# Design review of a minibinder against halobacterial CTP synthetase

A loop leucine, touched by several side chains of the starting binder's first helix, marked this site on CTP synthetase from Halobacteria. It lay between a strand and a helix rich in acidic residues.

Target sequence: MTVLITGPDEDGLGDALTDLGIDLVRLNGVATRDSIVDAGIDSADTLVLTDMDDASIIPVAREENPEVRIVTYSRDSLPEYARGQTDLAVDPALLTADVVAEELAEQ

Starting minibinder, 83 residues: NNYERKLQKILLGAVMVMIQYKNPNPEDLKKAMEDFVEWLKRKGFSVNFVKGNKEFEDLLRESLKDLYTKEQLEYFLKLLREQ

All structures and binding outcomes described here were computed rather than measured.

That leucine, target Leu95, met binder Gln8, Leu11 and Leu12. Nearby, binder Arg5 and Lys9 formed salt bridges with target Glu102, and binder Lys43 paired with target Glu103 and Glu106. Each trial was built on and compared with the best design so far, called the parent.

1. Leu60Phe left predicted binding about the same. Neither side chain at this position in the binder's third helix made lasting contact with the target. Some contacts elsewhere lapsed at no evident cost, including binder Lys43's salt bridge to target Glu103. The parent was retained.

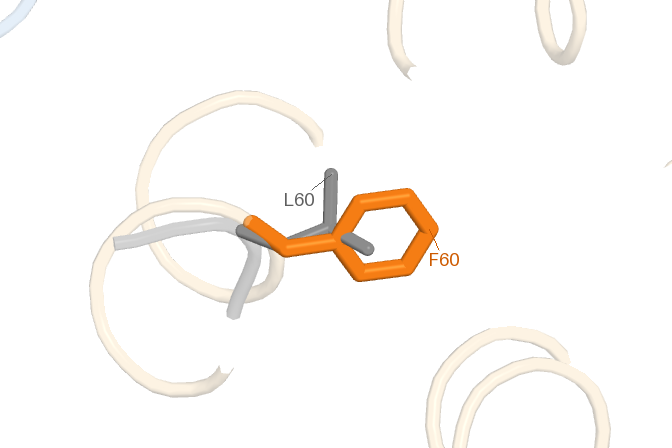
Leu60Phe, with the old side chain in gray and the new in orange; target residues, blue in other close-ups, are too distant to appear. These views use one predicted model apiece and draw its polar contacts as dashes; only those that persist from model to model count as bonds in the text.

2. Lys9Tyr was expected to reduce affinity sharply and was dropped. The first-helix lysine had paired with target Glu102, whereas the variant could not be placed reliably on the target. A bulky, neutral ring probably suited this acidic surface less well than a flexible, positive side chain.

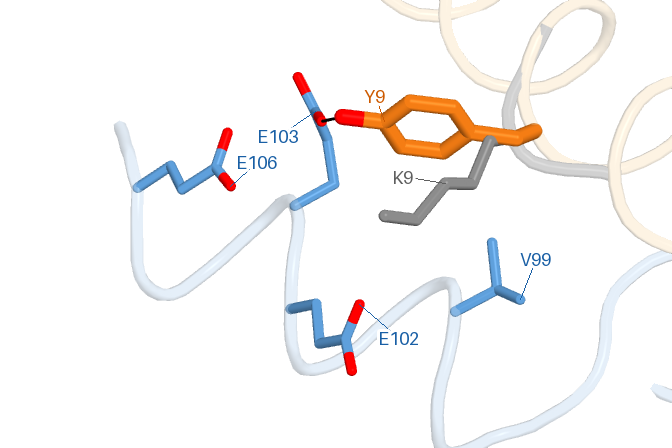
Lys9Tyr beside target Val99, Glu102, Glu103 and Glu106.

3. With Leu11Asn/Leu12Tyr/Asp66Gln, predicted binding was far weaker, and the parent stood. Binder Leu11 had rested on target Leu95, Leu12 had nestled among Leu88, Leu95, Val99, Val100 and Glu103, and loop residue Asp66 had hydrogen-bonded to target Ser77. No dependable complex emerged. Disrupted hydrophobic packing was a plausible cause, although no substitution was isolated.

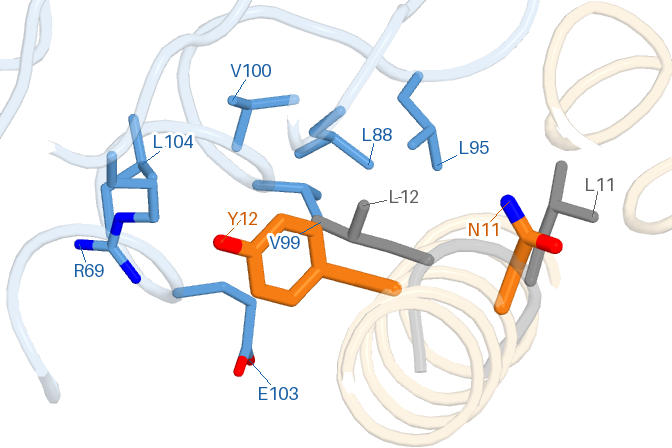
Leu12Tyr and Leu11Asn with target Leu88, Leu95, Val99, Val100 and Glu103.

4. Asp35Glu was expected to enhance affinity greatly, and the variant became the parent. This second-helix position kept its charge and gained a methylene group, but neither residue steadily touched the target. Binder Ile19 picked up packing against target Asp87, which hardly explained so large a gain.

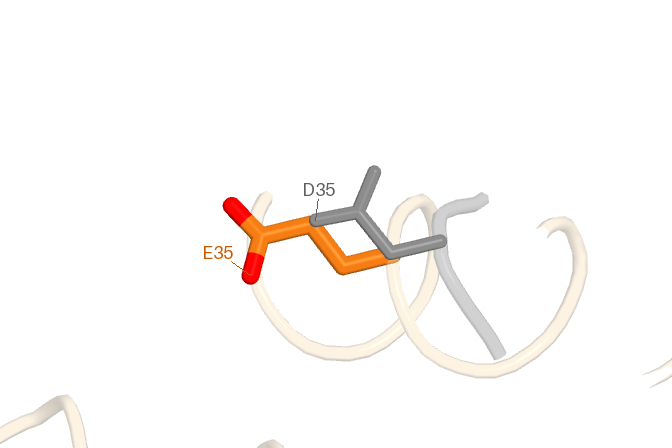
Asp35Glu, with no target residue near enough to draw.

5. Arg5Tyr/Gln8Val/Lys9Trp gave much weaker predicted binding and was set aside. The first helix lost its salt bridges to target Asp98 and Glu102, along with Gln8's hydrogen bonds to target Thr96. Instead, Tyr5 lay against target Leu94 and Leu95, Val8 against Leu95, and Trp9 against Val99. Nonpolar packing apparently did not compensate for the polar network.

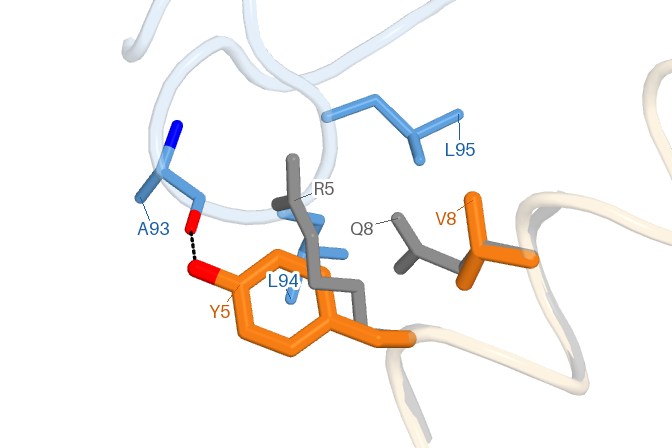
Gln8Val and Arg5Tyr near target Ala93, Leu94 and Leu95, with the old binder laid onto the new pose.

6. Met16Leu weakened predicted binding considerably, so methionine stayed. From the first helix it had spanned target Leu88 and Glu103, while leucine reached only Leu88. The backbone hydrogen bond from binder Leu67 to target Arg83 also disappeared. Methionine's longer, unbranched chain may have fitted this space better.

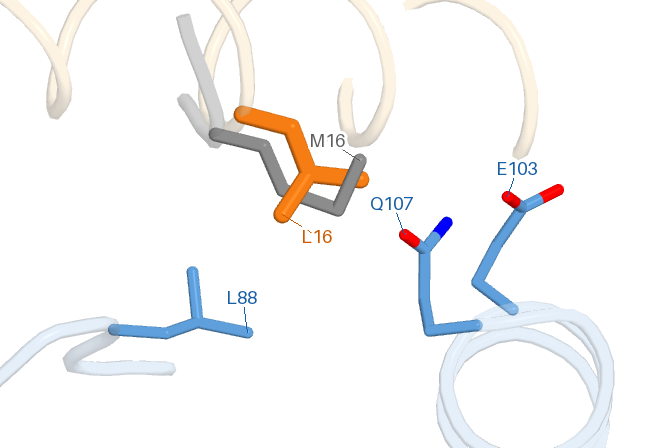
Met16Leu with target Leu88, Glu103 and Gln107.

7. Arg5His/Gln8Tyr/Lys43Asn was expected to reduce affinity and was not kept. His5 and second-helix Asn43 only grazed the target where their predecessors had formed salt bridges. Tyr8 leaned on target Leu94 and Leu95 without the hydrogen bonds to Thr96. The binder shifted, perhaps because several polar anchors went at once.

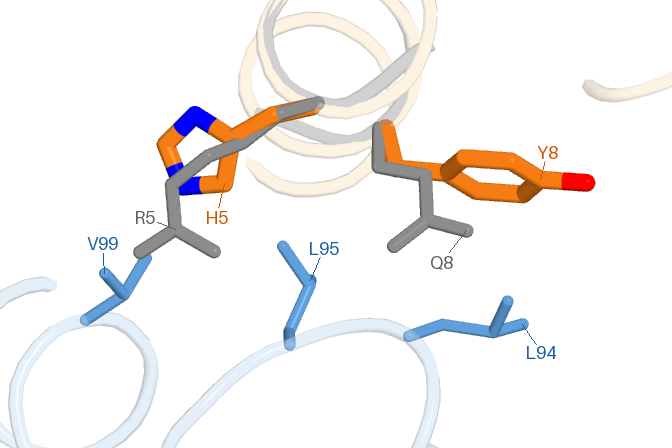
Gln8Tyr and Arg5His near target Leu94, Leu95 and Val99, with the old binder overlaid on the new pose.

8. After Lys43Arg/Glu62Lys/Leu67Gln, predicted binding was much weaker, leaving the parent in place. Arg43 paired with target Glu103 but not Glu106, and third-helix Lys62 touched target Leu94 as glutamate had. In the binder's loop, Gln67 lost leucine's packing and backbone hydrogen bond with target Arg83 and merely brushed Ala89. Either loss, or the charge reversal, could have contributed.

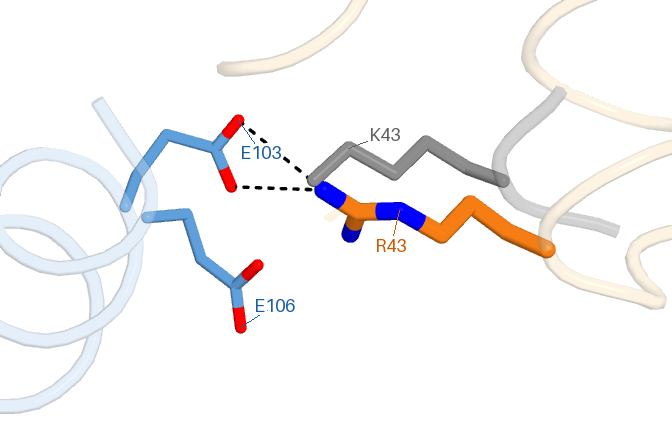
Lys43Arg beside target Glu103 and Glu106.

9. Met16His made predicted binding weaker and was discarded. Histidine only skimmed target Asp87 and Leu88, where methionine had packed against Leu88 and Glu103, and binder Leu12 lost contact with target Val99. A rigid, polar ring seemed a poor replacement for a pliable, nonpolar chain.

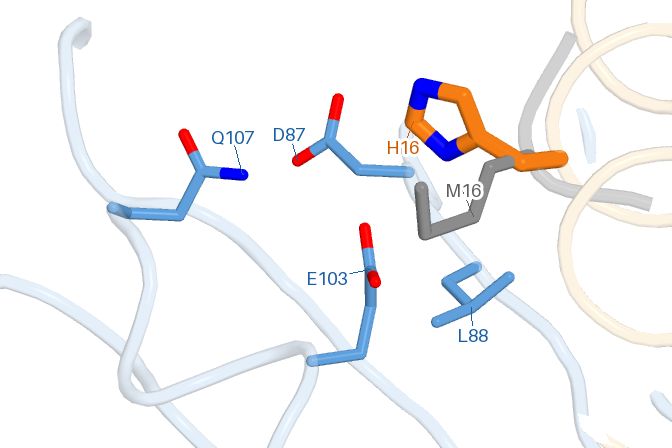
Met16His with target Asp87, Leu88, Glu103 and Gln107.

10. Gln8Trp/Leu12Arg/Asp66Gln was expected to reduce affinity severely and went no further. No reliable binding geometry was found. The substitutions replaced the hydrogen-bond partners of target Thr96 and Ser77 and put a charge where leucine had met target Leu95, Val99 and Val100. Burying arginine there would probably be costly, though its share could not be separated.

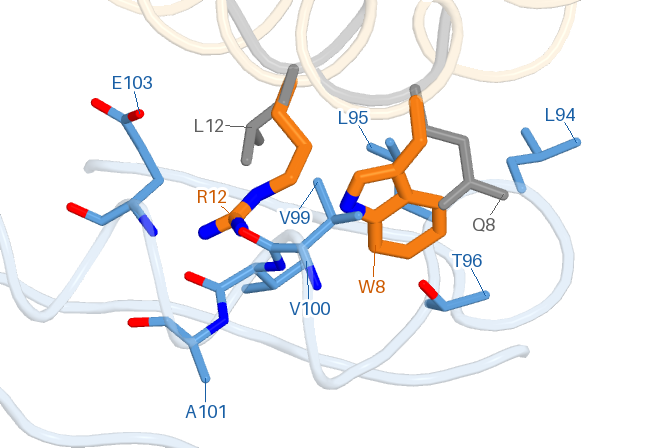
Gln8Trp and Leu12Arg near target Leu95, Thr96, Val99 and Val100, with the variant laid onto the earlier design's pose.

11. Leu12Trp alone left predicted binding far weaker, and leucine was retained. The variant had no trustworthy placement on the target. Tryptophan is also hydrophobic, so the result suggested that the space among target Leu95, Val99 and Val100 was selective for size and shape.

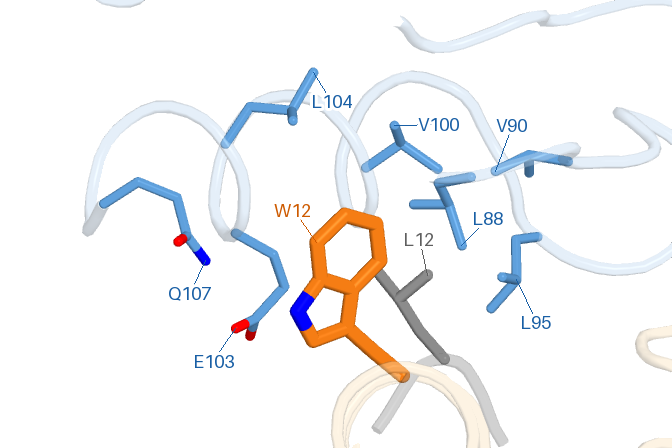
Leu12Trp among target Leu88, Val90, Leu95, Val100 and Glu103.

12. For Arg5Leu, predicted binding was much weaker, and the parent was unchanged. Arginine had formed salt bridges with target Asp98 and Glu102 while lying against Val99. Leucine kept only a glancing contact with Val99, suggesting that this position needed a polar group able to engage the acidic helix.

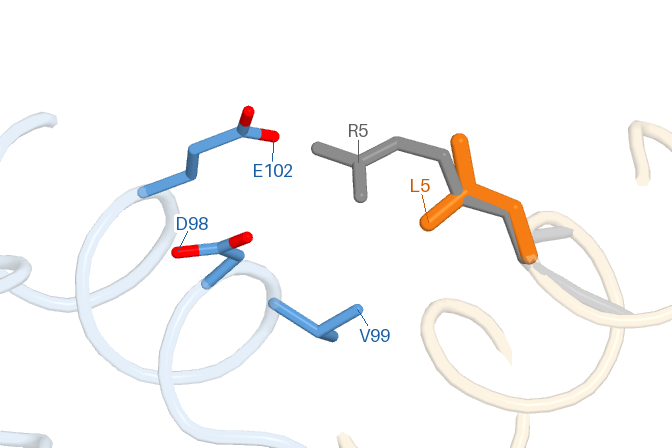
Arg5Leu facing target Asp98, Val99 and Glu102.

13. Ile19Trp/Asp66Pro/Tyr68Phe was expected to enhance affinity, and all three substitutions were carried forward. In the first helix, Trp19 kept isoleucine's contacts with target Asp87 and Leu88 and added Leu78, Thr86 and Ala89. Pro66 gave up the bond to target Ser77 and took over from binder Leu67 in making a backbone hydrogen bond to Arg83. Phe68 lost tyrosine's faint contact with that arginine. Binder Gln8 and Lys22 also gained bonds to the target backbone at Leu94 and Thr86, respectively. No single substitution could be credited.

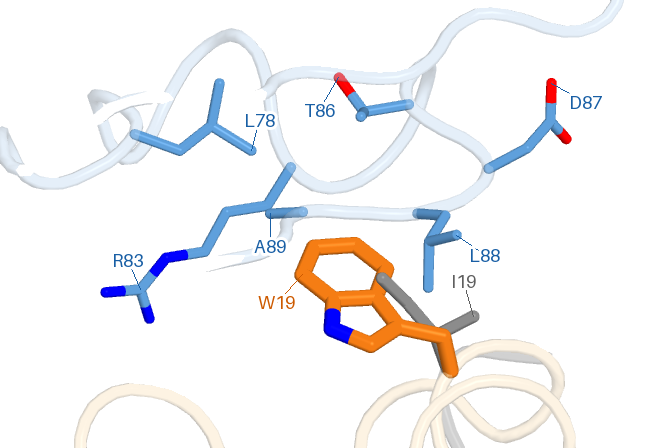
Ile19Trp with target Leu78, Thr86, Asp87, Leu88 and Ala89.

14. Arg5His left predicted affinity essentially unchanged, so arginine remained. Histidine replaced the salt bridge to target Glu102 with a hydrogen bond, while binder Lys9 lost its own bridge to that residue. Set against Arg5Leu, this implied that a polar contact could suffice at position 5. It also suggested that Lys9Tyr had cost more than a salt bridge.

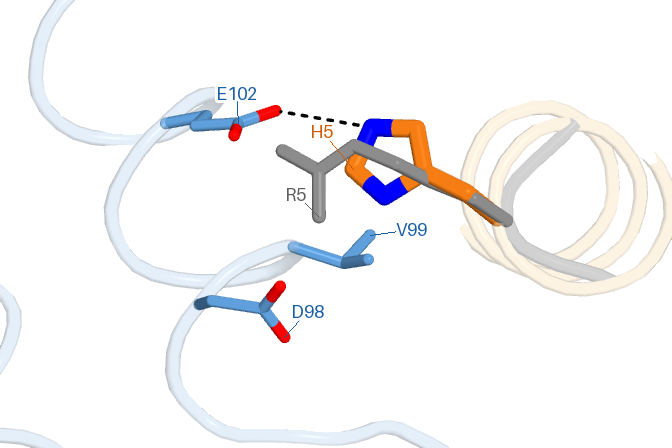
Arg5His facing target Asp98, Val99 and Glu102.

15. Lys9Arg/Val15Ile/Met16Leu produced weaker predicted binding and was not adopted. Arg9 kept the positive charge but missed target Glu102, and first-helix Ile15, like valine, made only marginal contact around target Leu88 and Ala89. Leu16 reached both Leu88 and Glu103 this time, but binder Leu12 parted from target Val100. The cost may have been spread over several small changes in fit.

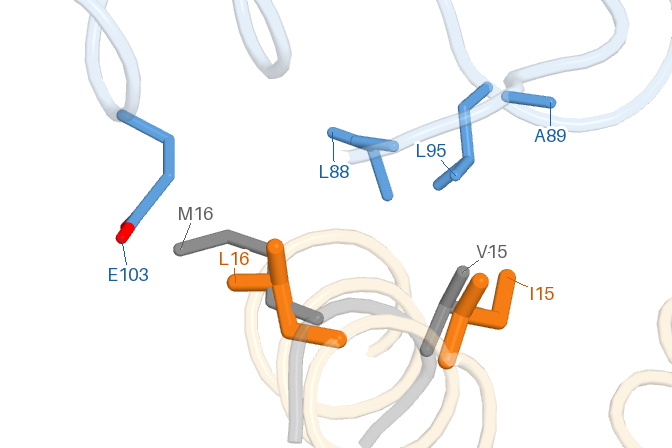
Met16Leu and Val15Ile near target Leu88, Ala89, Leu95 and Glu103.

16. Arg5Tyr/Met16Phe/Leu67Trp was expected to reduce affinity, and the parent stood. Tyr5 hydrogen-bonded to target Glu102 in place of the salt bridge, and Phe16 held target Leu88 but lost Glu103. Trp67 stayed against target Arg83 and gained a backbone hydrogen bond to it as binder Pro66 lost one. Replacing methionine was a possible cause, given the earlier single substitutions there.

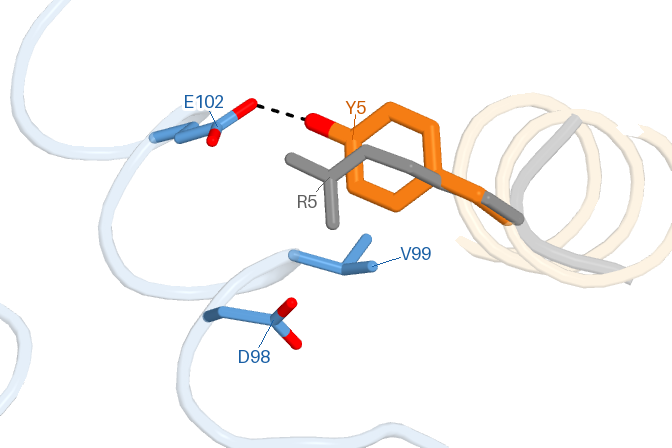
Arg5Tyr beside target Asp98, Val99 and Glu102.

17. With Met16Trp/Trp19Leu/Leu59Val, predicted binding was far weaker, and none was kept. Trp16 extended to target Arg69 and Leu104, and third-helix Val59 packed against target Leu94, which leucine had only grazed. Leu19 retained just Leu88 and Ala89 on the target, while binder Lys22 and Pro66 lost their bonds to Thr86 and Arg83. Bulk at position 16 may have disturbed the surrounding fit despite adding contacts.

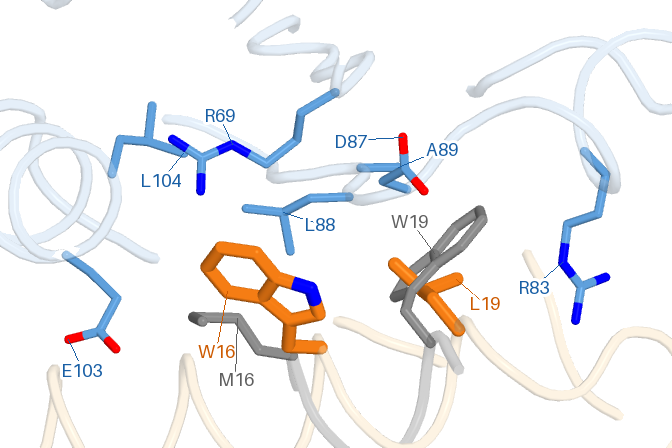
Trp19Leu and Met16Trp with target Arg69, Leu88, Ala89, Glu103 and Leu104.

18. Trp19Gln gave stronger predicted binding and was carried forward. Glutamine covered less of the target but still lay against Leu88 and Ala89, and it added a hydrogen bond to the Ala89 backbone. Binder Lys22 and Leu67 gained hydrogen bonds with target Arg83 as Pro66 lost its own. Satisfying a backbone group on the strand apparently outweighed broad aromatic packing.

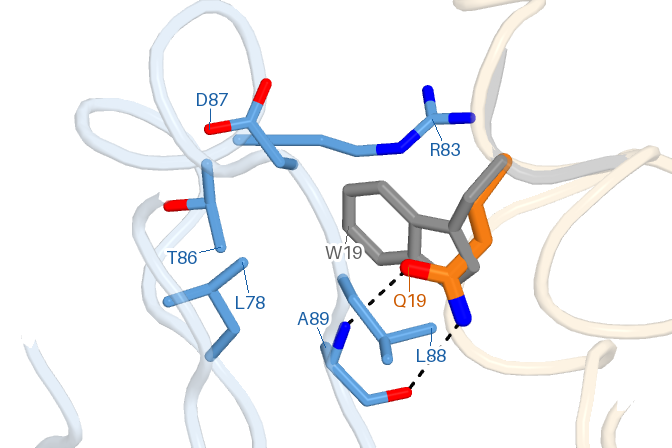
Trp19Gln with target Arg83, Thr86, Leu88 and Ala89.

The best design overall came from trial 18 and carried Ile19Gln/Asp35Glu/Asp66Pro/Tyr68Phe relative to the start. Its predicted binding was far stronger than the starting design's, and its interface was modelled with confidence.

Final sequence: NNYERKLQKILLGAVMVMQQYKNPNPEDLKKAMEEFVEWLKRKGFSVNFVKGNKEFEDLLRESLKPLFTKEQLEYFLKLLREQ

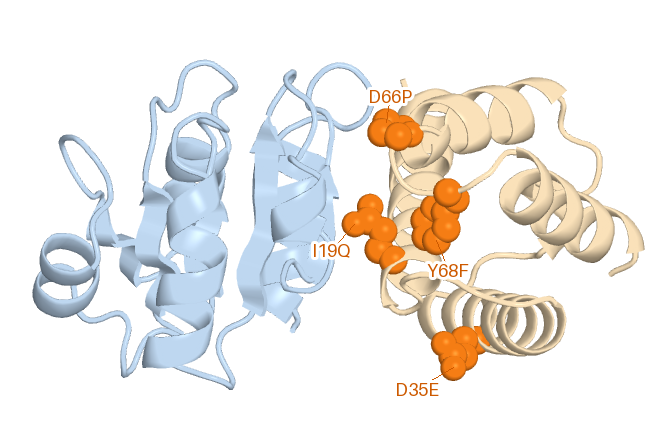
The whole final complex, with the target pale blue, the binder pale orange and the side chains that differ from the start as orange spheres.

The predictions favored a binder whose first helix laid medium-sized nonpolar side chains on the target: Leu11 on Leu95, Leu12 among Leu95, Val99 and Val100, and a flexible Met16 across Leu88 and Glu103. Around this core they favored polar partners, with binder Gln8 bonding to target Thr96, Gln19 to the Ala89 backbone, and Lys9 plus arginine or histidine at position 5 facing Glu102. Binder Lys43 paired with target Glu103 and Glu106, and loop residues Lys22 and Leu67 held Arg83, although none of these was tested alone. Glu35 was favored for reasons the contacts left unclear, while Pro66 and Phe68 entered only as part of a group.

The predictions argued against tryptophan at binder position 12, tyrosine at 9, leucine at 5, and leucine or histidine at 16. Every combination that replaced Gln8, Leu12, Met16 or Lys43 also weakened predicted binding. Close fit and well-placed polar groups appeared to matter more to this target than added bulk.